The binder covered a largely helical surface of its target, an ABM domain-containing protein. Nonpolar side chains from a helix and the neighbouring strands formed the middle of this patch, with charged and polar residues around the rim. The binder, a helical miniprotein of 93 residues, met it mainly with its second and third helices.

Target sequence: MLFTQTPAPPYYAVIFTSKRTNVEQKQYDAAAQKMEELAKDLDGFLGIESVRDEHGVGITVSYWDSLEAIKEWKAHTAHQRVQKKGKKDWYESYTTRICKVEHAYTNKDSLLEQEADE

Starting binder sequence: SNDEKFIKLLKRIIKRLKKIRDDLKELLETDDEDNMNKFEAILDEALEVQKAWRKFLEKYDGDDKEIQELIKEVKDLMAENFSLMMEFFMANQ

Computed backbone of the complex, before any changes:
Amino acid sequence: MLFTQTPAPPYYAVIFTSKRTNVEQKQYDAAAQKMEELAKDLDGFLGIESVRDEHGVGITVSYWDSLEAIKEWKAHTAHQRVQKKGKKDWYESYTTRICKVEHAYTNKDSLLEQEADE
Amino acid sequence: SNDEKFIKLLKRIIKRLKKIRDDLKELLETDDEDNMNKFEAILDEALEVQKAWRKFLEKYDGDDKEIQELIKEVKDLMAENFSLMMEFFMANQ
């Protein structure tokens, strides 16, 4: 598992905790990596990390440079509850939290964005 | 002119992004066993479009109004597509 690099705080994190009903993992990991690459060119998106255990319990954290960027993203998904006909709910339960990151530190320089050393 | 070349490239990118958007919307409307394979194919096309977008950004630094409007349209479509991708991915995680 590779942790994403983030700039120096402050920034924002959206934490999604869930329990899935289906535990097949390999395609979701590949898709997550592709989505992380796509997100690099979005204004305000800083990164994403995801993990899921063998029981379907998962945590996804996305990082954003502003609350406005989060609001714009959520506005595009505001109507996701419009149709349920024929659709399966992949989640047994889930919770979303929006947090401000005030401080970050690491034991590996590669996990923080490297500012010029000089 | 170089501007005409950039306009043509951006319009091609926009066309591809609109197809991606339509494919994502269709994916979200269906409940098919093969949807995850279809999702990955859509992601692969989006990555190819992103490569074209990055090449444009490396070469263009002007302020032509038509090109700037096309740039805004690309950015809006990319954001919309990512939101649709997240909607599908979160439903299937």

All structures and effects here came from a structure prediction model, and real binding may differ. Each design added substitutions to the best binder so far, the incumbent, and was compared with it.

The first design carried E40M. Binder Glu40, in the second helix, had formed a hydrogen bond with target Gln27 and a salt bridge with Lys34. Predicted affinity was about the same, and the starting binder remained the incumbent. The methionine lay against target Ala30, Ala31 and Lys34, so nonpolar packing may have made up for the lost polar bonds.

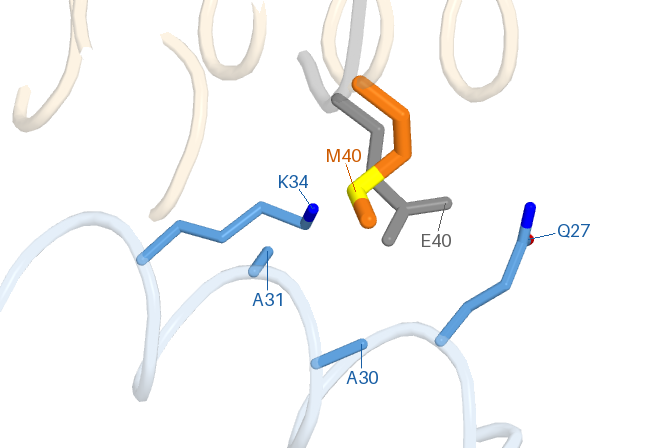
E40M near target Gln27, Ala30, Ala31 and Lys34, with the old side chain gray, the new one orange and target residues blue. The close-ups each come from a single predicted structure, whose polar contacts are dashed; some don't hold up in repeat predictions, and the text doesn't count them.

D31W altered a binder loop, where Asp31 had rested against target Lys88. This left predicted binding essentially unchanged and was not kept. The tryptophan touched target Lys87 instead. A large ring probably gains little beside flexible lysines unless it can be buried.

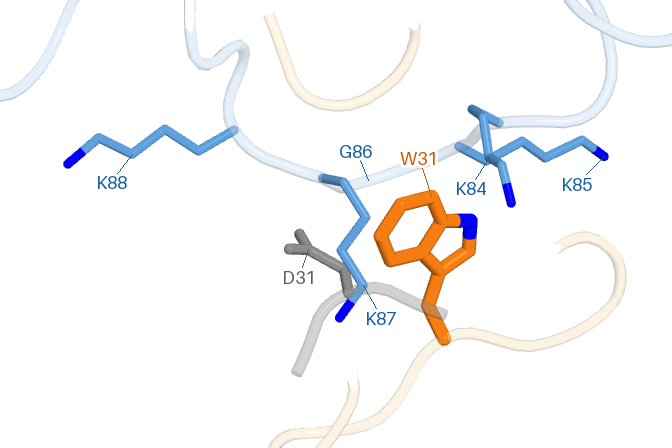
D31W beside the target stretch from Lys84 to Lys88.

In the third helix, A79S/E80N replaced binder Ala79, which had grazed target Leu42 and His76, and binder Glu80, which had just reached His76. Predicted affinity hardly moved, and the incumbent stayed. The serine brushed target Leu42 and Glu72 and the asparagine brushed His76, probably too lightly for either to matter.

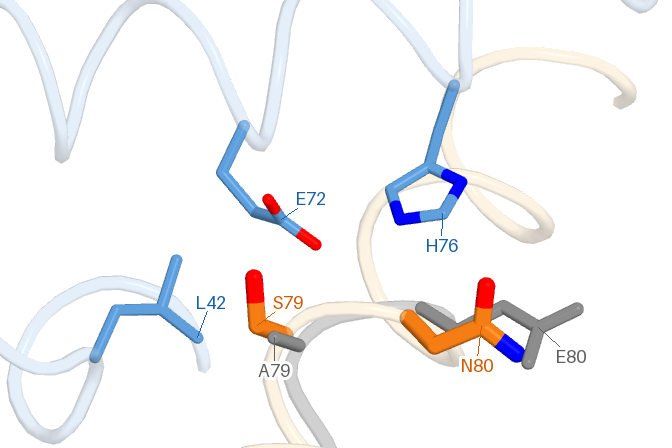
A79S/E80N with target Leu42, Glu72 and His76.

M36F/L47M changed two sites along the second helix. Binder Met36 had touched target Gln27, while binder Leu47 had lain against Lys34, Glu37 and Leu38. Predicted affinity was higher, and this design became the incumbent. Phe36 spread across target Val23, Gln27, Tyr28 and Ala31, while Met47 kept the contacts with Glu37 and Leu38. A broad ring covering more nonpolar surface offered a plausible explanation, although this design alone could not separate the two substitutions.

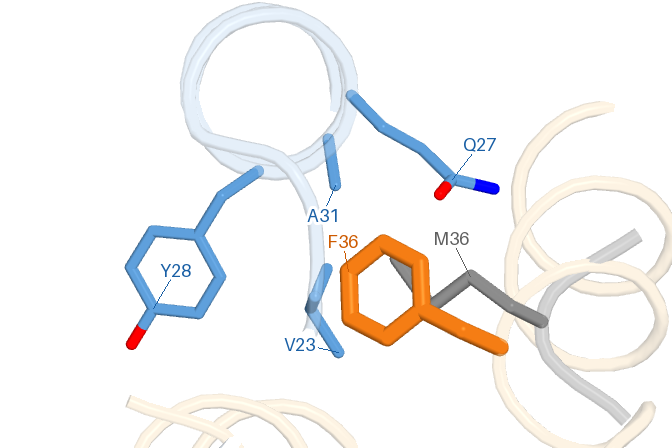
M36F with target Val23, Gln27, Tyr28 and Ala31.

M47L then restored the original leucine in place of binder Met47, which had touched target Glu37 and Leu38. Predicted binding was effectively unchanged, so the incumbent kept its methionine. The leucine regained contact with target Lys34. Since either residue served here, Phe36 was the likely source of the preceding gain.

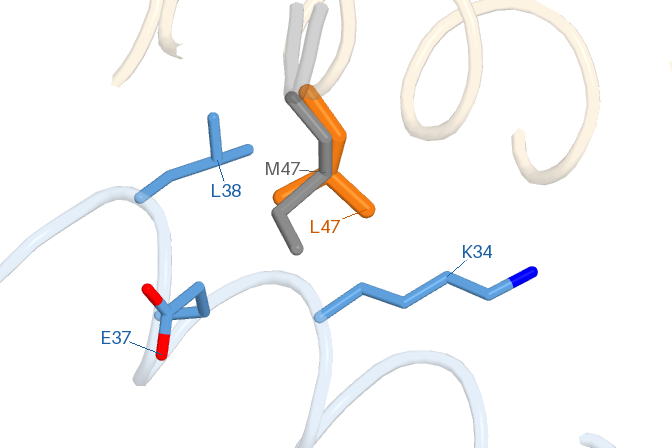
M47L with target Lys34, Glu37 and Leu38.

F82Q fell in the third helix, where binder Phe82 had sat among target Met35, Ala39, Leu42 and Phe45. Predicted affinity was lower, and the substitution was dropped. The glutamine still touched Ala39 and Leu42 and donated a hydrogen bond to the backbone of Met35, but no longer reached Phe45. One hydrogen bond was probably poor compensation for putting a polar amide into a hydrophobic pocket.

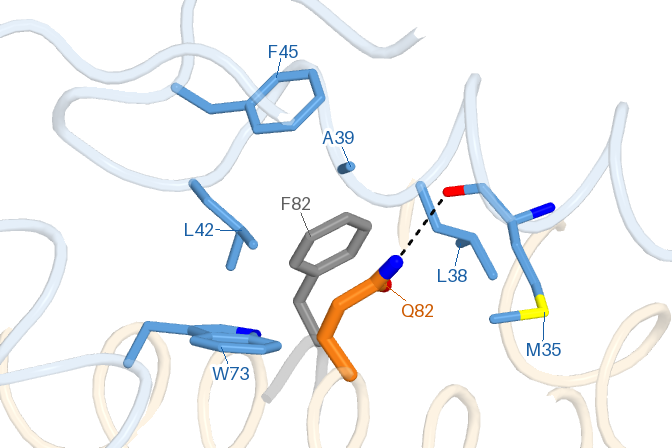
F82Q among target Met35, Leu38, Ala39, Leu42, Phe45 and Trp73.

The next design combined M78I/F89I in the same helix. Binder Met78 had leaned on target Leu42. Binder Phe89 had nestled among target Tyr28, Ala31, Ala32, Met35 and Ile48, with its backbone hydrogen-bonded to Tyr28. Predicted binding was reduced, and the incumbent stood. The binder shifted on the target, Ile78 only skimmed Asp41 and Leu42, and Ile89 retained just Tyr28 and Met35. The shorter, branched side chains may have filled their sites less well, but the loss could not be assigned to either one.

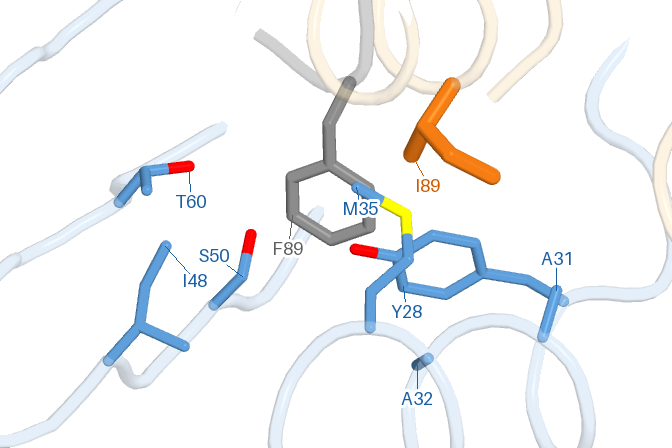
F89I with target Tyr28, Ala31, Ala32, Met35, Ile48, Ser50 and Thr60.

With S83V, valine replaced binder Ser83, which had lain against target Trp73 and His76 and formed a hydrogen bond to Trp73 through its backbone. The model gave a lower affinity, so the serine stayed. Valine touched the same residues, but the hydrogen bond disappeared, as did the contact between binder Met86 and Trp73. A side chain branched close to the backbone may have crowded this spot.

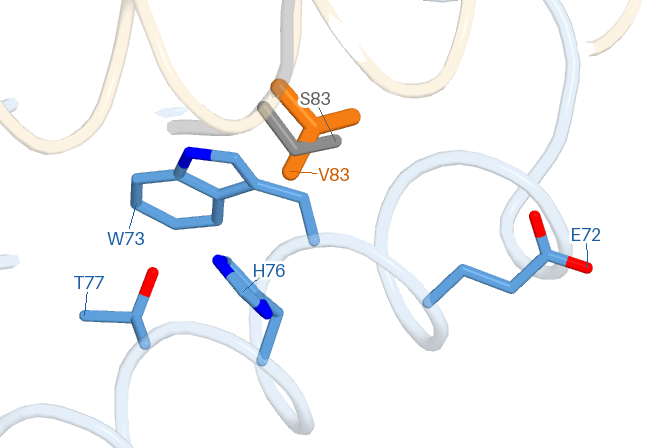
S83V with target Glu72, Trp73, His76 and Thr77.

L84F/M90A enlarged one third-helix residue and trimmed another. Binder Leu84 had touched target Gln80, and binder Met90 had reached Phe16 and Thr60, with a backbone hydrogen bond to Tyr91. Predicted affinity came out lower, and neither was retained. Phe84 found no new partner, while Ala90 kept Phe16 and the hydrogen bond but lost Thr60. Either an unfilled space at position 90 or an awkward ring at position 84 could have been responsible.

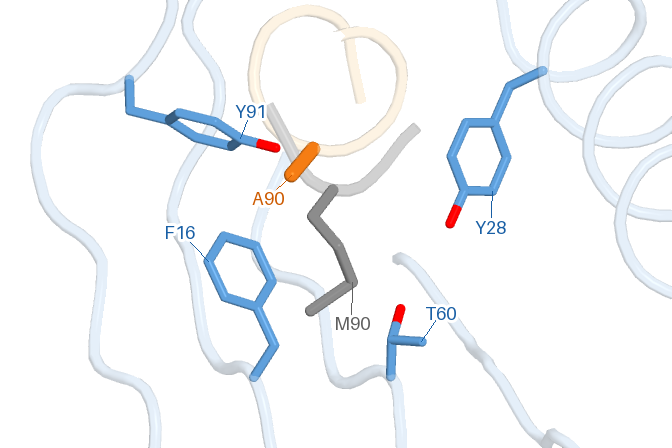
M90A with target Phe16, Tyr28, Thr60 and Tyr91.

F89L returned to binder Phe89 and its pocket of target Tyr28, Ala31, Ala32, Met35 and Ile48, this time as a lone substitution. It reduced predicted binding and was set aside. Like isoleucine, leucine reached only Tyr28 and Met35, and the backbone hydrogen bond was lost. In this binding arrangement, hydrophobicity alone seemed insufficient without the reach of the ring.

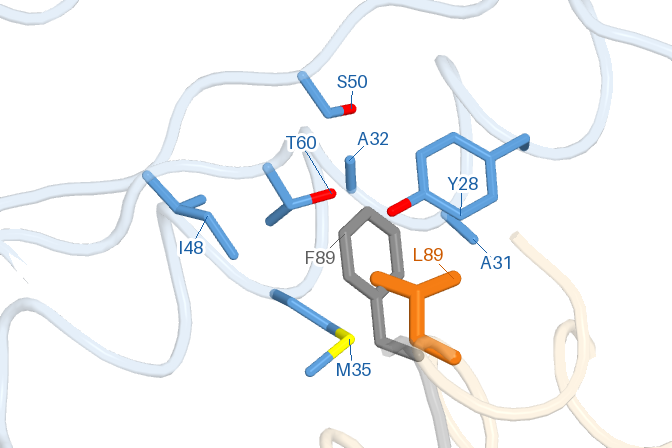
F89L with target Tyr28, Ala31, Ala32, Met35, Ile48, Ser50 and Thr60.

E87S/F89R put a charged residue in place of that same phenylalanine. It also replaced binder Glu87, which in the incumbent had touched target Thr77 and formed a salt bridge with Arg81. Predicted affinity was about level, and the incumbent remained. The binder shifted: Arg89 lay against target Met35, Trp90 and Tyr91 and hydrogen-bonded to Tyr91, while Ser87 touched Gln80. Binder Phe36 and Phe39 also gained contact with target Trp90. This different arrangement may have offset the lost ring, so the result did not show that arginine suited the original pocket.

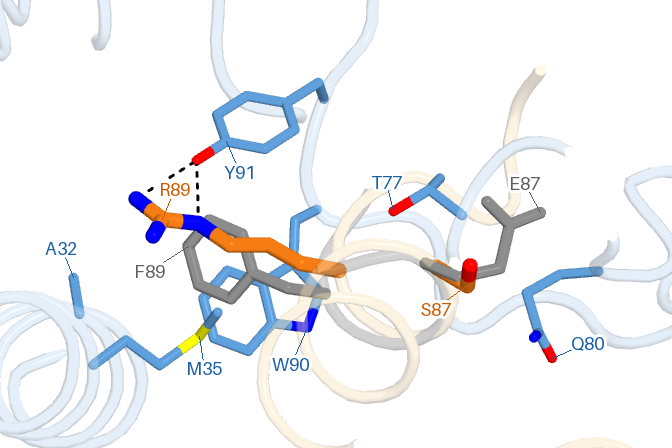
E87S/F89R with target Ala32, Met35, Thr77, Gln80, Trp90 and Tyr91, with the old binder laid onto the new pose.

S83I revisited binder Ser83, the neighbour of target Trp73 and His76. Predicted binding was reduced, and the design was discarded. Isoleucine touched target Glu72 and Trp73 but lost His76 and the backbone hydrogen bond. Together with the valine result, this suggested that the site preferred a small polar residue to a branched hydrophobic one.

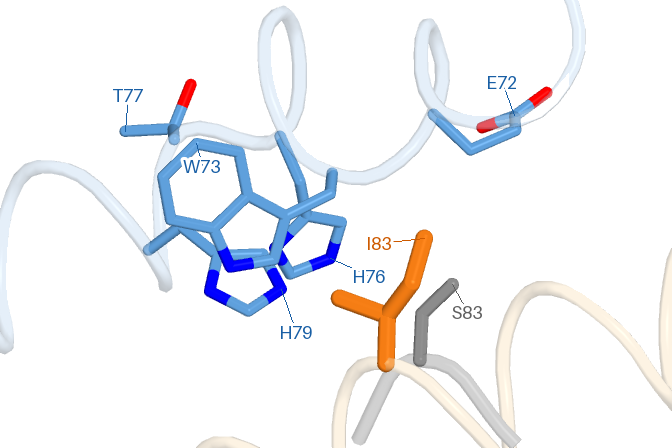
S83I with target Glu72, Trp73, His76, Thr77 and His79.

E87D shortened binder Glu87, the partner of target Thr77 and Arg81, while preserving its charge. No real change in predicted affinity followed, and the glutamate was kept. Aspartate still touched Thr77 but formed no salt bridge with Arg81. That bridge probably contributed little, as is common for ion pairs exposed to water.

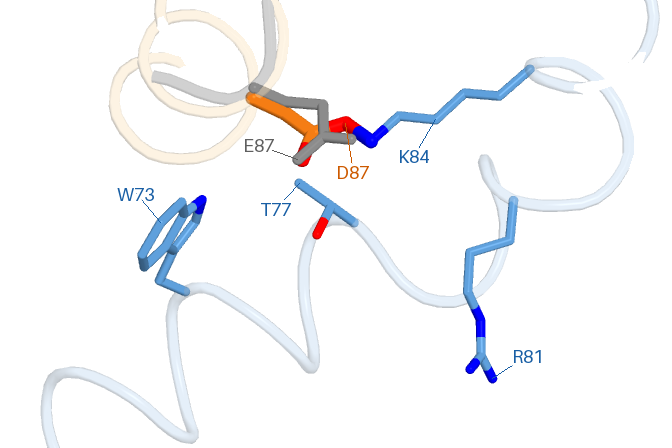
E87D with target Trp73, Thr77, Arg81 and Lys84.

Near the end of the third helix came A91Q. Binder Ala91 had touched target Trp90, and its backbone had hydrogen-bonded to Arg20 and Tyr91. Predicted binding was improved, making this design the new incumbent. The glutamine exchanged those contacts for a hydrogen bond to target Lys84, and binder Glu87 gained a hydrogen bond to Trp73 and a salt bridge with Lys74. The longer polar side chain may have helped both by reaching the lysine and by settling this end of the helix differently.

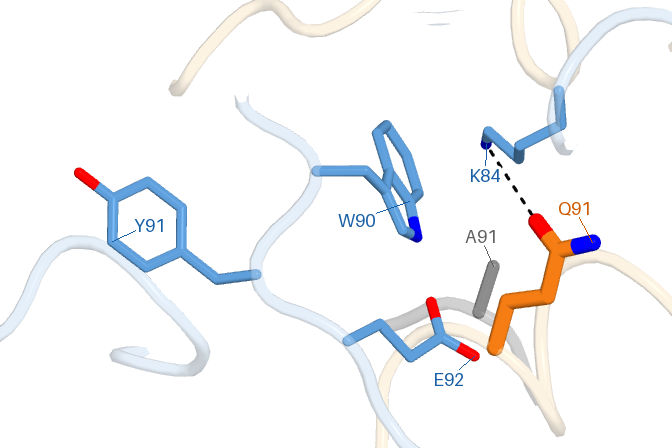
A91Q with target Lys84, Trp90, Tyr91 and Glu92.

L84H replaced binder Leu84, which now rested on target Thr77. Affinity was predicted to be lower, so the leucine remained. Histidine made only glancing contact with target His76 and Thr77, and binder Glu87 lost its bonds to Trp73 and Lys74 while regaining Arg81. Leucine may have fitted this edge better than a ring, which would also agree with the earlier design containing Phe84.

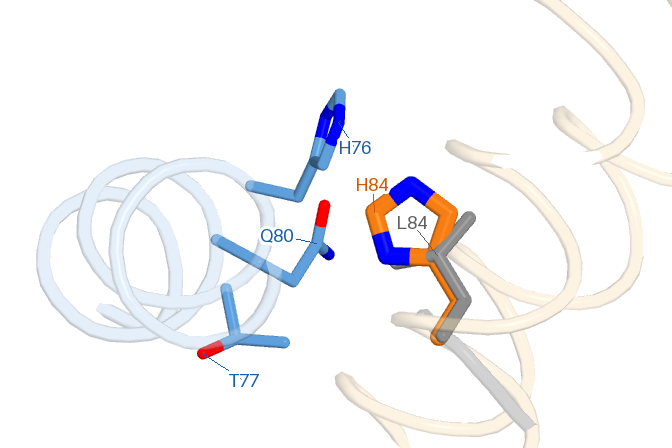
L84H with target His76, Thr77 and Gln80.

F36N/R54E altered both ends of the second helix. Binder Phe36 had covered target Val23, Gln27, Tyr28 and Ala31, and binder Arg54 had formed salt bridges with Glu37 and Asp41. Predicted binding was reduced, and the incumbent held. Asn36 touched only target Lys26, and binder Asn37 and Glu40 lost their hydrogen bonds to Gln27. Glu54 placed a negative charge next to target Asp41. Lost packing and charge repulsion were both plausible causes, and their shares could not be separated.

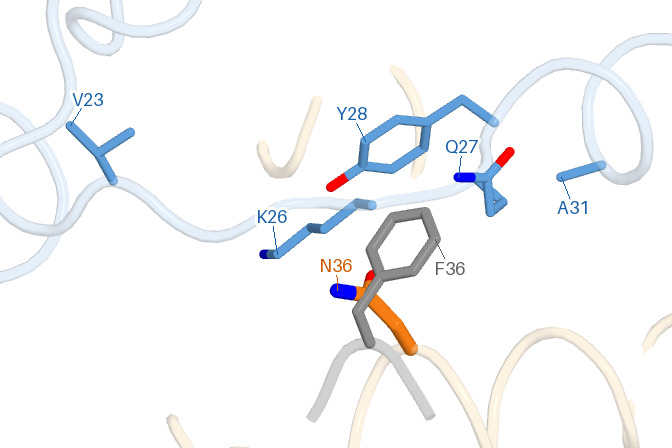
F36N with target Val23, Lys26, Gln27, Tyr28 and Ala31.

The best design overall was therefore M36F/L47M/A91Q. Its predicted affinity was far higher than that of the starting binder, and its interface was modelled with confidence.

Final binder sequence: SNDEKFIKLLKRIIKRLKKIRDDLKELLETDDEDNFNKFEAILDEAMEVQKAWRKFLEKYDGDDKEIQELIKEVKDLMAENFSLMMEFFMQNQ

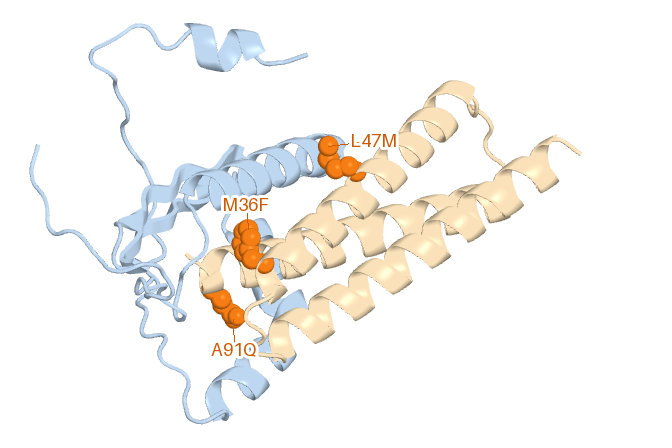
The final complex, with the target pale blue, the binder pale orange and the side chains that differ from the start shown as orange spheres.

Against this target, the predictions favored aromatic side chains at three binder positions: Phe36 over target Val23, Gln27, Tyr28 and Ala31; Phe82 among Met35, Ala39, Leu42 and Phe45; and Phe89 among Tyr28, Ala32, Met35 and Ile48. Binder Phe39, Leu43 and Met86 completed the modelled hydrophobic core around target Met35, though they were never varied. Either leucine or methionine suited binder position 47.

Around that core, the predictions favored a small serine at binder position 83, leucine at 84 and a glutamine at 91 that could reach target Lys84. Binder Arg54 complemented target Glu37 and Asp41, but was never tested alone. Binder positions 31, 40, 79, 80 and 87 tolerated the replacements tried. The predictions argued against a polar amide at 82, smaller aliphatic residues at 89, branched hydrophobic residues at 83 and histidine at 84, and, less certainly, against shrinking Phe36 or Met90 or facing the target's acidic rim with another acid.